How can a small protein grip a surface made of loops, where greasy side chains lie among glycines and polar groups? It has to cover the former without leaving the latter short of hydrogen bonds. That is the problem this site on a type II toxin-antitoxin system PemK/MazF family toxin from Xanthobacter poses for an 82-residue minibinder. The structures and outcomes below come from a structural model and, though plausible, are untested by experiment.

Target: MSTNPLMPGRIVHYVLPETNPRAGEIRPAIIVRVNTGLDHPGLGGLCNLKVVTDGPNDDFLPDLWVGSVPFSEQPEPGCWSWPRPVGLERPRS

Starting design: SKFVKITLRDAKVLLRVARKYGYKVEKDVLSKKTIKKIKKEIEKLYGKVSDIKEAWVITDKKGNIYLLVNNGKNAYVKKVEQ

Computed backbone of the complex, before any changes:
């Protein structure tokens, strides 16, 4: 995960912040700017994002711009993370 | 490493993240002489800037040191190389 190039255009997961009525929900987002180049996992991933909204669940807003968004390895409100798959697992029988 | 120019909002978030991770965050502990040297270093990279208003020294758990300064308009951050 730490080997993904950090660059504008990457699709990432943004977790809606505690100030949002749907805090904790994940939205896809596009990195539009990388604001720091520090070689540090917590300090080095600060980005501006264009967040893809979910229709009626986001008040029909066409998108959200969110600035200065820090990276988190695990999904955390108000942070971005690298995308994780949603597994559809079949039971072994 | 070289100072990276960032916004004041970026700087506030960096400080919040540093405190969240329990790093040592020290405000205005640098001498006036050191602040002038930092201003000149930044000016070599980005052109004339206003006087530095706030300066922060951040020390992570491994002892790495980062300098974060602002002049009220922009902020600048770098890792101090040992």
């Amino acid at each position: 995960m730490s080997t993904n190039p950090l660059m504008p255009g990457r699709i990432v997961h943004y977790v809606l912040p505690e100030t949002n009525p749907r805090a904790g929900e994940i939205r896809p987002a596009i990195i539009v700017r990388v604001n720091t180049g520090l070689d540090h996992p917590g300090l080095g991933g600060l980005c501006n994002l264009k967040v893809v909204t979910d229709g009626p669940n986001d008040d029909f807003l066409p998108d959200l711009w969110v600035g200065s968004v820090p990276f988190s390895e695990q999904p955390e409100p108000g942070c971005w993370s690298w995308p994780r798959p949603v597994g559809l697992e079949r039971p072994r029988s | 490493s070289k100072f990276v120019k960032i916004t004041l909002r970026d700087a506030k978030v960096l400080l919040r993240v540093a405190r969240k991770y329990g790093y040592k965050v020290e405000k205005d502990v640098l001498s006036k002489k050191t602040i002038k040297k930092i201003k000149k270093e930044i000016e070599k990279l980005y052109g004339k800037v206003s006087d530095i208003k706030e300066a922060w020294v951040i020390t992570d758990k491994k002892g790495n040191i980062y300098l974060l300064v602002n002049n009220g308009k922009n902020a600048y951050v770098k890792k101090v190389e040992q």

## Candidate 1: A18V

Q: The binder's A18, in helix 1, only grazes the target's L43. How does A18V compare with the starting design?

A: It is predicted to diminish binding, so the starting design remains the running best. V18 does pack against L43, which leaves the loss unexplained by contacts. Valine's poor fit to helices may contribute.

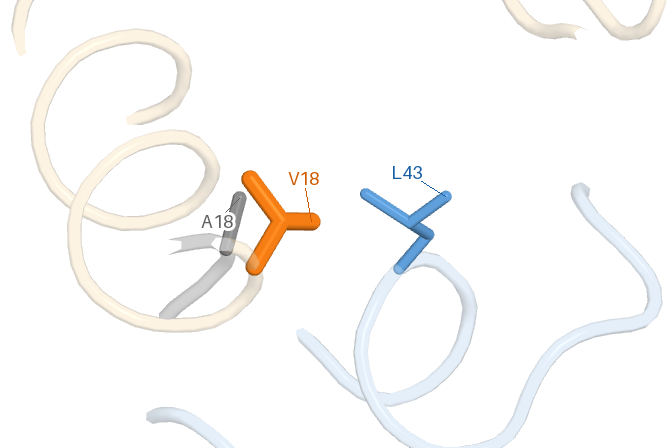
A18V beside the target's L43, with the old side chain gray, the new one orange and target residues blue. The close-ups each come from a single predicted structure, whose polar contacts are dashed; some don't hold up in repeat predictions, and the text doesn't count them.

## Candidate 2: R9N

Q: The binder's R9, in helix 1, hydrogen-bonds to the backbone of target G67 and lies against G67 and S68. What does R9N do?

A: This change is predicted to boost binding and joins the running best. N9 gives up G67 and hydrogen-bonds to S68. A short amide may make its bond at less cost in flexibility than a long arginine.

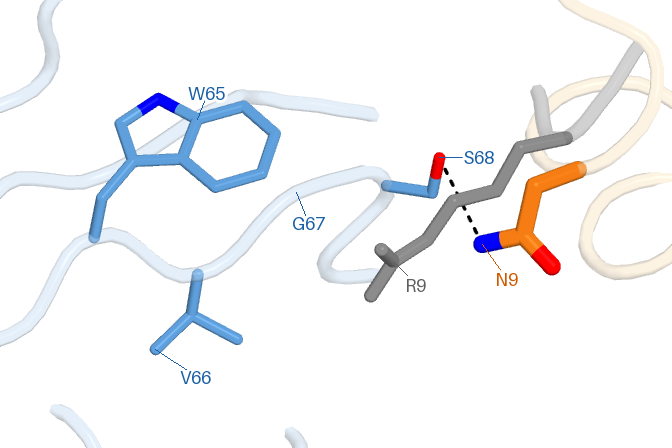
R9N with target residues W65, V66, G67 and S68.

## Candidate 3: Y21W

Q: Binder Y21, in helix 1, rests on target G42. What follows from Y21W?

A: Predicted binding diminishes sharply, and tyrosine stays. W21 leaves G42 and only brushes the target's F71 and S72, suggesting that the larger ring cannot settle where tyrosine sits.

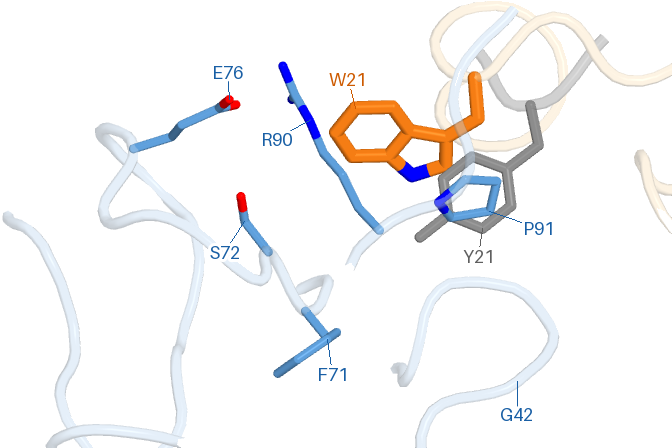
Y21W with target residues including G42, F71 and S72.

## Candidate 4: L14F

Q: Binder L14, in helix 1, packs against target T36, L43 and L46. How does L14F fare?

A: Phenylalanine is predicted to diminish binding and is not kept. It retains L43 and L46 and trades T36 for L38, while the binder's D10 loses its packing on L46. The ring may crowd this hydrophobic patch.

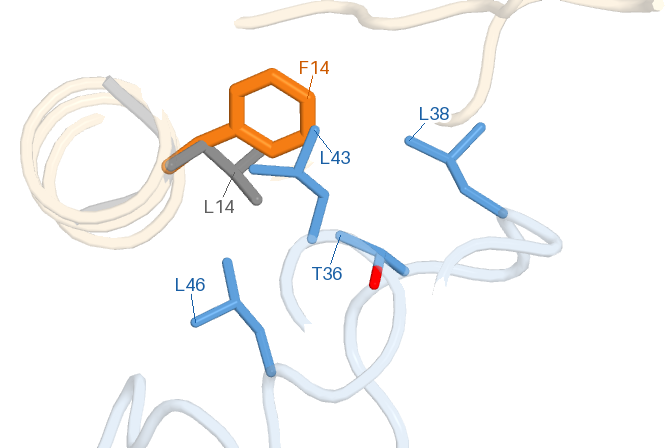
L14F with target residues T36, L38, L43 and L46.

## Candidate 5: Y66H

Q: From strand 4, binder Y66 covers target L38, H40 and L43. What is the effect of Y66H?

A: It is predicted to diminish binding greatly, so Y66 remains. H66 keeps H40 and L43 but misses L38. Three other binder residues lose contacts: V4 with T36, Y21 with G42, and Y23 its hydrogen bond to H40. The smaller, more polar ring probably supports this target loop less well.

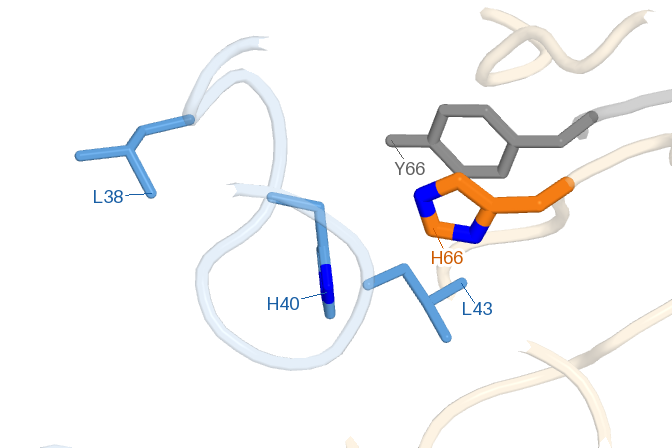
Y66H with target residues L38, H40 and L43.

## Candidate 6: L14S

Q: Binder L14 still meets target T36, L43 and L46. What happens with L14S?

A: Expected binding diminishes steeply, and the change is dropped. The model cannot place this binder with confidence. Serine is presumably too small and polar to cover the target's leucines.

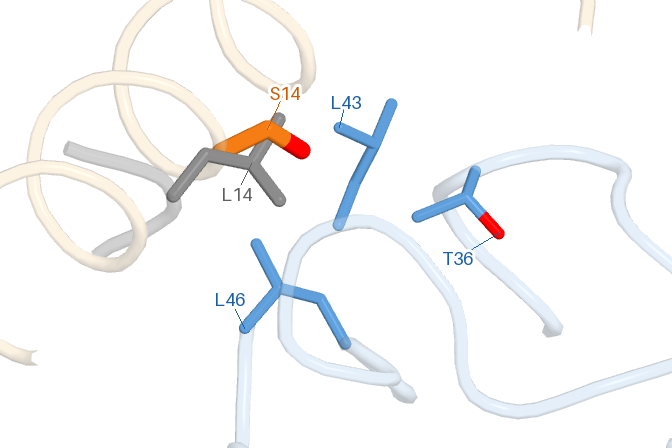
L14S with target residues T36, L43 and L46.

## Candidate 7: V4Y

Q: Binder V4, in strand 1, packs against target T36. What does V4Y bring?

A: A boost in binding is predicted, and the running best now carries R9N + V4Y. Y4 keeps T36 and extends over G37 and L38. Its flat ring likely suits a stretch where glycine leaves the backbone accessible.

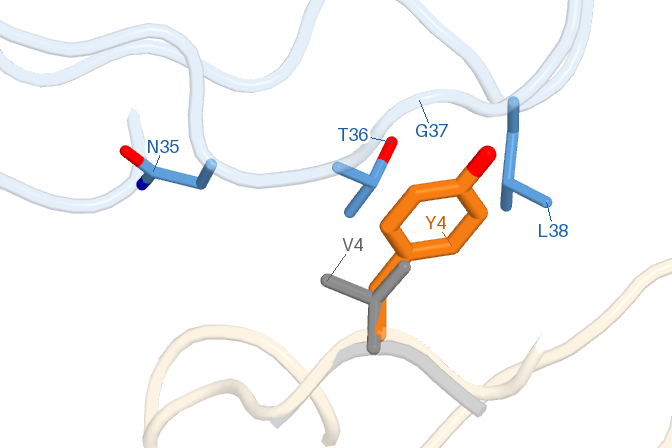
V4Y with target residues N35, T36, G37 and L38.

## Candidate 8: V13E

Q: In helix 1, binder V13 contacts target L46, S68 and P70. How does V13E compare?

A: Glutamate is predicted to diminish binding severely, so valine is retained. E13 touches only L46, and the binder's D10 stops packing on that leucine. A charge is probably costly on the nonpolar surface of L46 and P70.

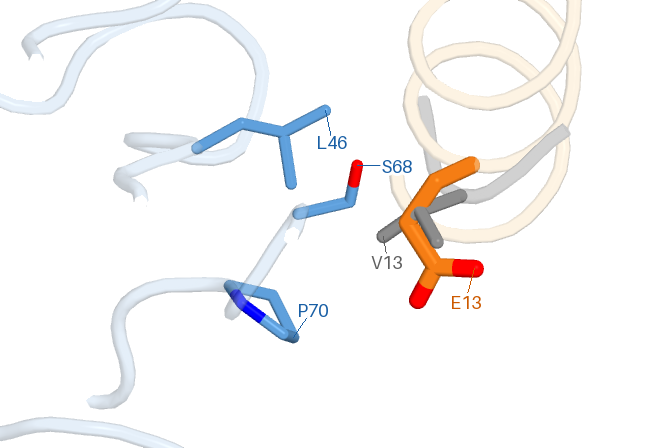
V13E with target residues L46, S68 and P70.

## Candidate 9: L14Q

Q: In the present running best, binder L14 packs against target L43 and L46. What does L14Q do?

A: It is predicted to diminish binding heavily and is discarded. No reliable bound arrangement emerges. Glutamine is close to leucine in size, but its amide likely finds no partners between two leucines.

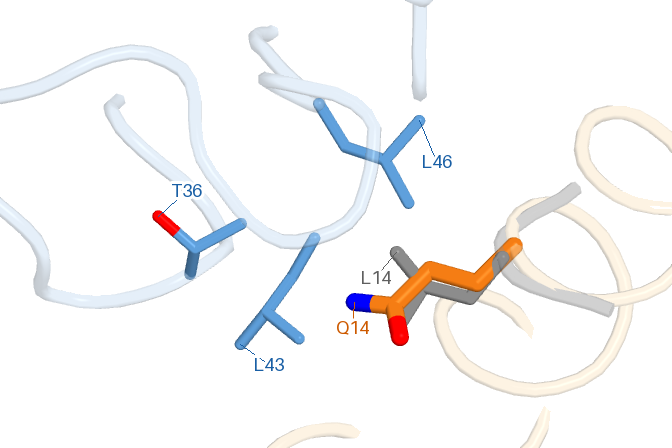
L14Q with target residues T36, L43 and L46.

## Candidate 10: Y4L

Q: Binder Y4 spans target T36, G37 and L38. What follows from Y4L?

A: Modelled binding diminishes greatly, and Y4 stays. Like the original valine, L4 reaches only T36. The ring's reach and shape therefore seem to matter more than hydrophobicity alone.

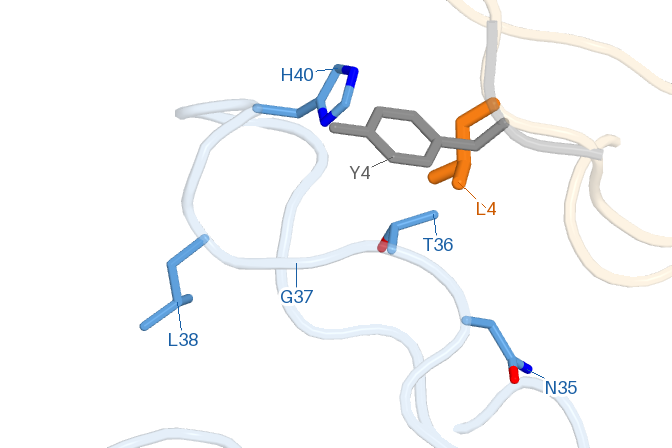
Y4L with target residues including T36, G37 and L38.

## Candidate 11: I58L

Q: Binder I58, in strand 3, leans on target L43. What is the effect of I58L?

A: Predicted binding is essentially unchanged, and the running best keeps isoleucine. L58 makes only glancing contact with L43, perhaps tolerated because the binder's L14 and Y66 also cover that residue.

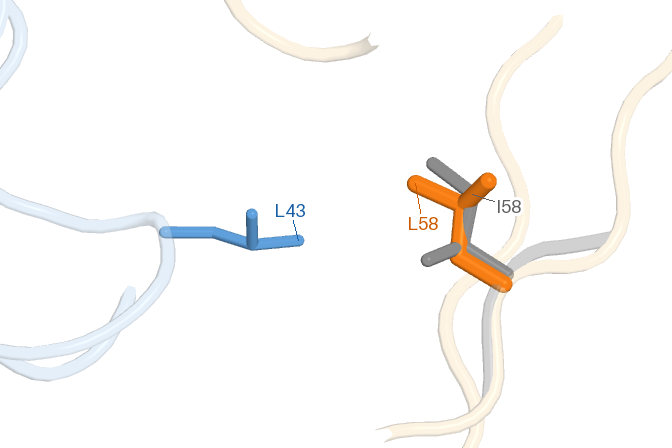
I58L beside target residue L43.

## Candidate 12: L14I

Q: Binder L14 sits against target L43 and L46. How does its isomer fare in L14I?

A: This change is predicted to diminish binding sharply, so leucine remains. The binder's placement becomes uncertain. Since size and hydrophobicity are preserved, shape is the likely cause: isoleucine branches next to the backbone, which may spoil the fit or strain the helix.

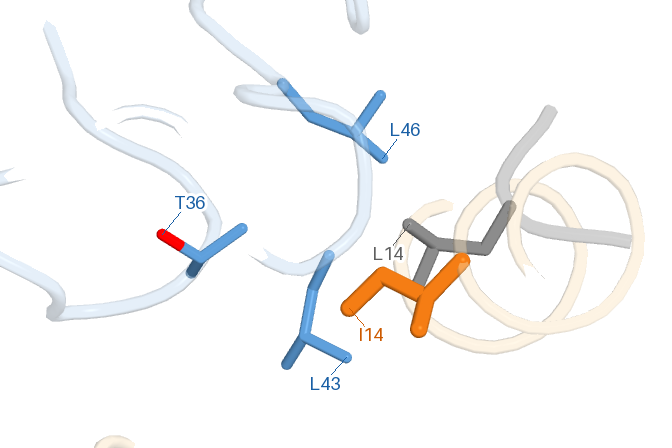
L14I with target residues T36, L43 and L46.

## Candidate 13: D10V

Q: Binder D10, in helix 1, hydrogen-bonds to target N35 and S68 and packs against N35 and L46. What happens with D10V?

A: Valine is predicted to diminish binding drastically and is not adopted. The model finds no convincing docking. Valine's side chain cannot make either hydrogen bond, so a bridge between two target loops is probably lost.

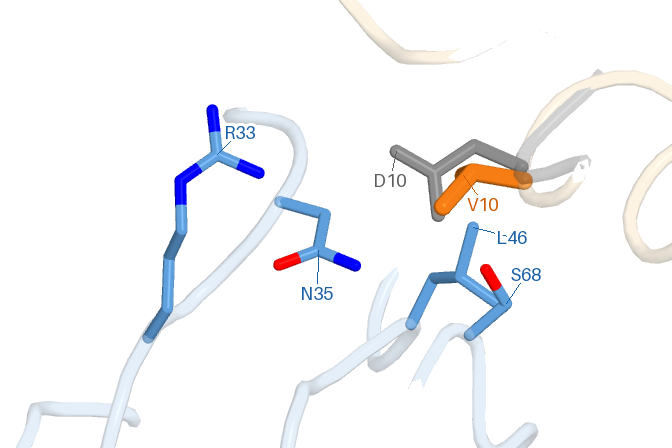
D10V, laid onto the earlier design's pose, with target residues R33, N35, L46 and S68.

## Candidate 14: K78F

Q: Binder K78, in strand 5, just brushes target L38. What does K78F do?

A: It is predicted to diminish binding, and lysine stays. F78 makes no consistent contact with the target, and the binder's Y4 loses T36. The ring adds no packing and may disturb the sheet indirectly.

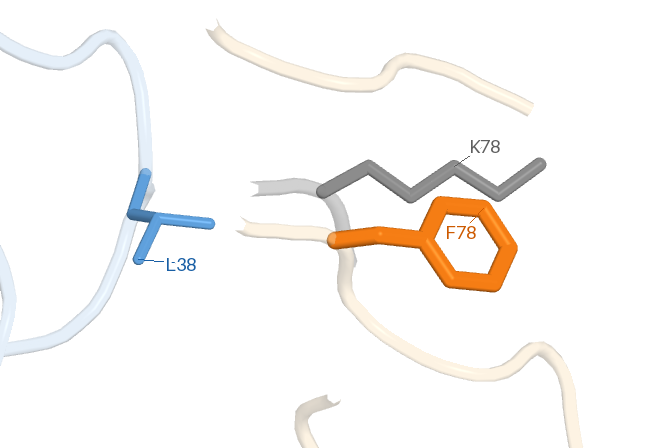
K78F with target residue L38.

## Candidate 15: I6G

Q: Binder I6, in strand 1, now touches target N35 and T36 only lightly. How does I6G compare?

A: Computed binding diminishes greatly, so I6 is kept. G6 has no lasting target contact, although binder V17 gains packing on G42 and binder D60 on H40. These shifts do not explain so large a loss. Glycine may loosen the strand and the binder's own core.

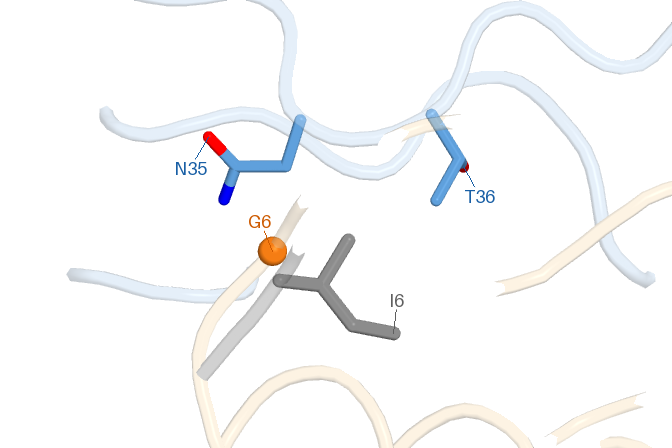
I6G with target residues N35 and T36.

## Candidate 16: L14K

Q: Binder L14 covers target L43 and L46. What is the result of L14K?

A: Lysine is predicted to diminish binding steeply and is set aside. The model gives no trustworthy complex. A charge probably suits this patch poorly, and the five replacements together suggest a need for both leucine's hydrophobicity and its shape.

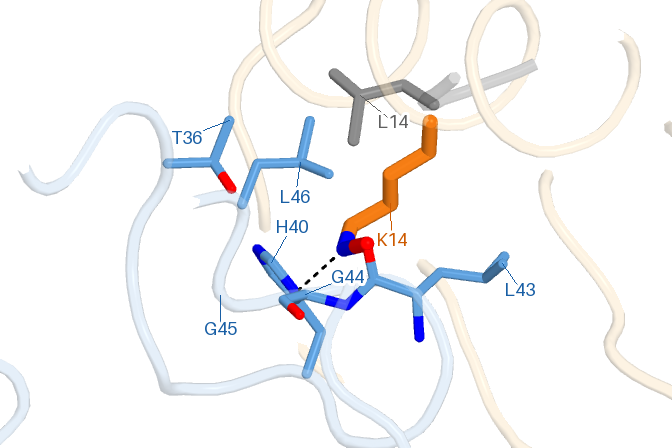
L14K with target residues including T36, L43 and L46.

## What the target asks of a binder

The best design overall is candidate 7, carrying R9N + V4Y. Its interface is modelled with confidence, and its predicted binding is far better than that of the starting design.

Final design: SKFYKITLNDAKVLLRVARKYGYKVEKDVLSKKTIKKIKKEIEKLYGKVSDIKEAWVITDKKGNIYLLVNNGKNAYVKKVEQ

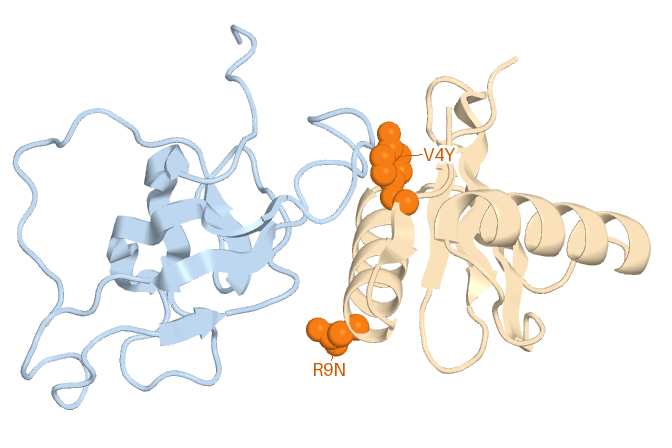
The final complex, with the target pale blue, the binder pale orange and the side chains changed by R9N + V4Y as orange spheres.

The predictions favor a hydrophobic center on helix 1: leucine at binder position 14 against target L43 and L46, and a compact nonpolar residue at 13 against L46 and P70, with V17 also meeting P70. Beside it they favor short polar side chains, D10 bonding to target N35 and S68, and N9 to S68.

On the sheet, they favor tyrosine at 4 across target T36, G37 and L38, and at 66 over L38 and L43. Binder V77 adds packing on L38, as Y23 and I58 do on L43, and position 58 also tolerates leucine. Two salt bridges, binder K20 to target E76 and binder K79 to target D39, complete the modelled interface, though no candidate tests them.

The predictions argue against charge at binder positions 13 and 14, polar or reshaped side chains at 14, removing the hydrogen bonds at 10, and smaller residues at 4, 6 and 66. They also discourage the extra bulk tried at 18, 21 and 78, a reminder that a lightly engaged position is not necessarily room to fill.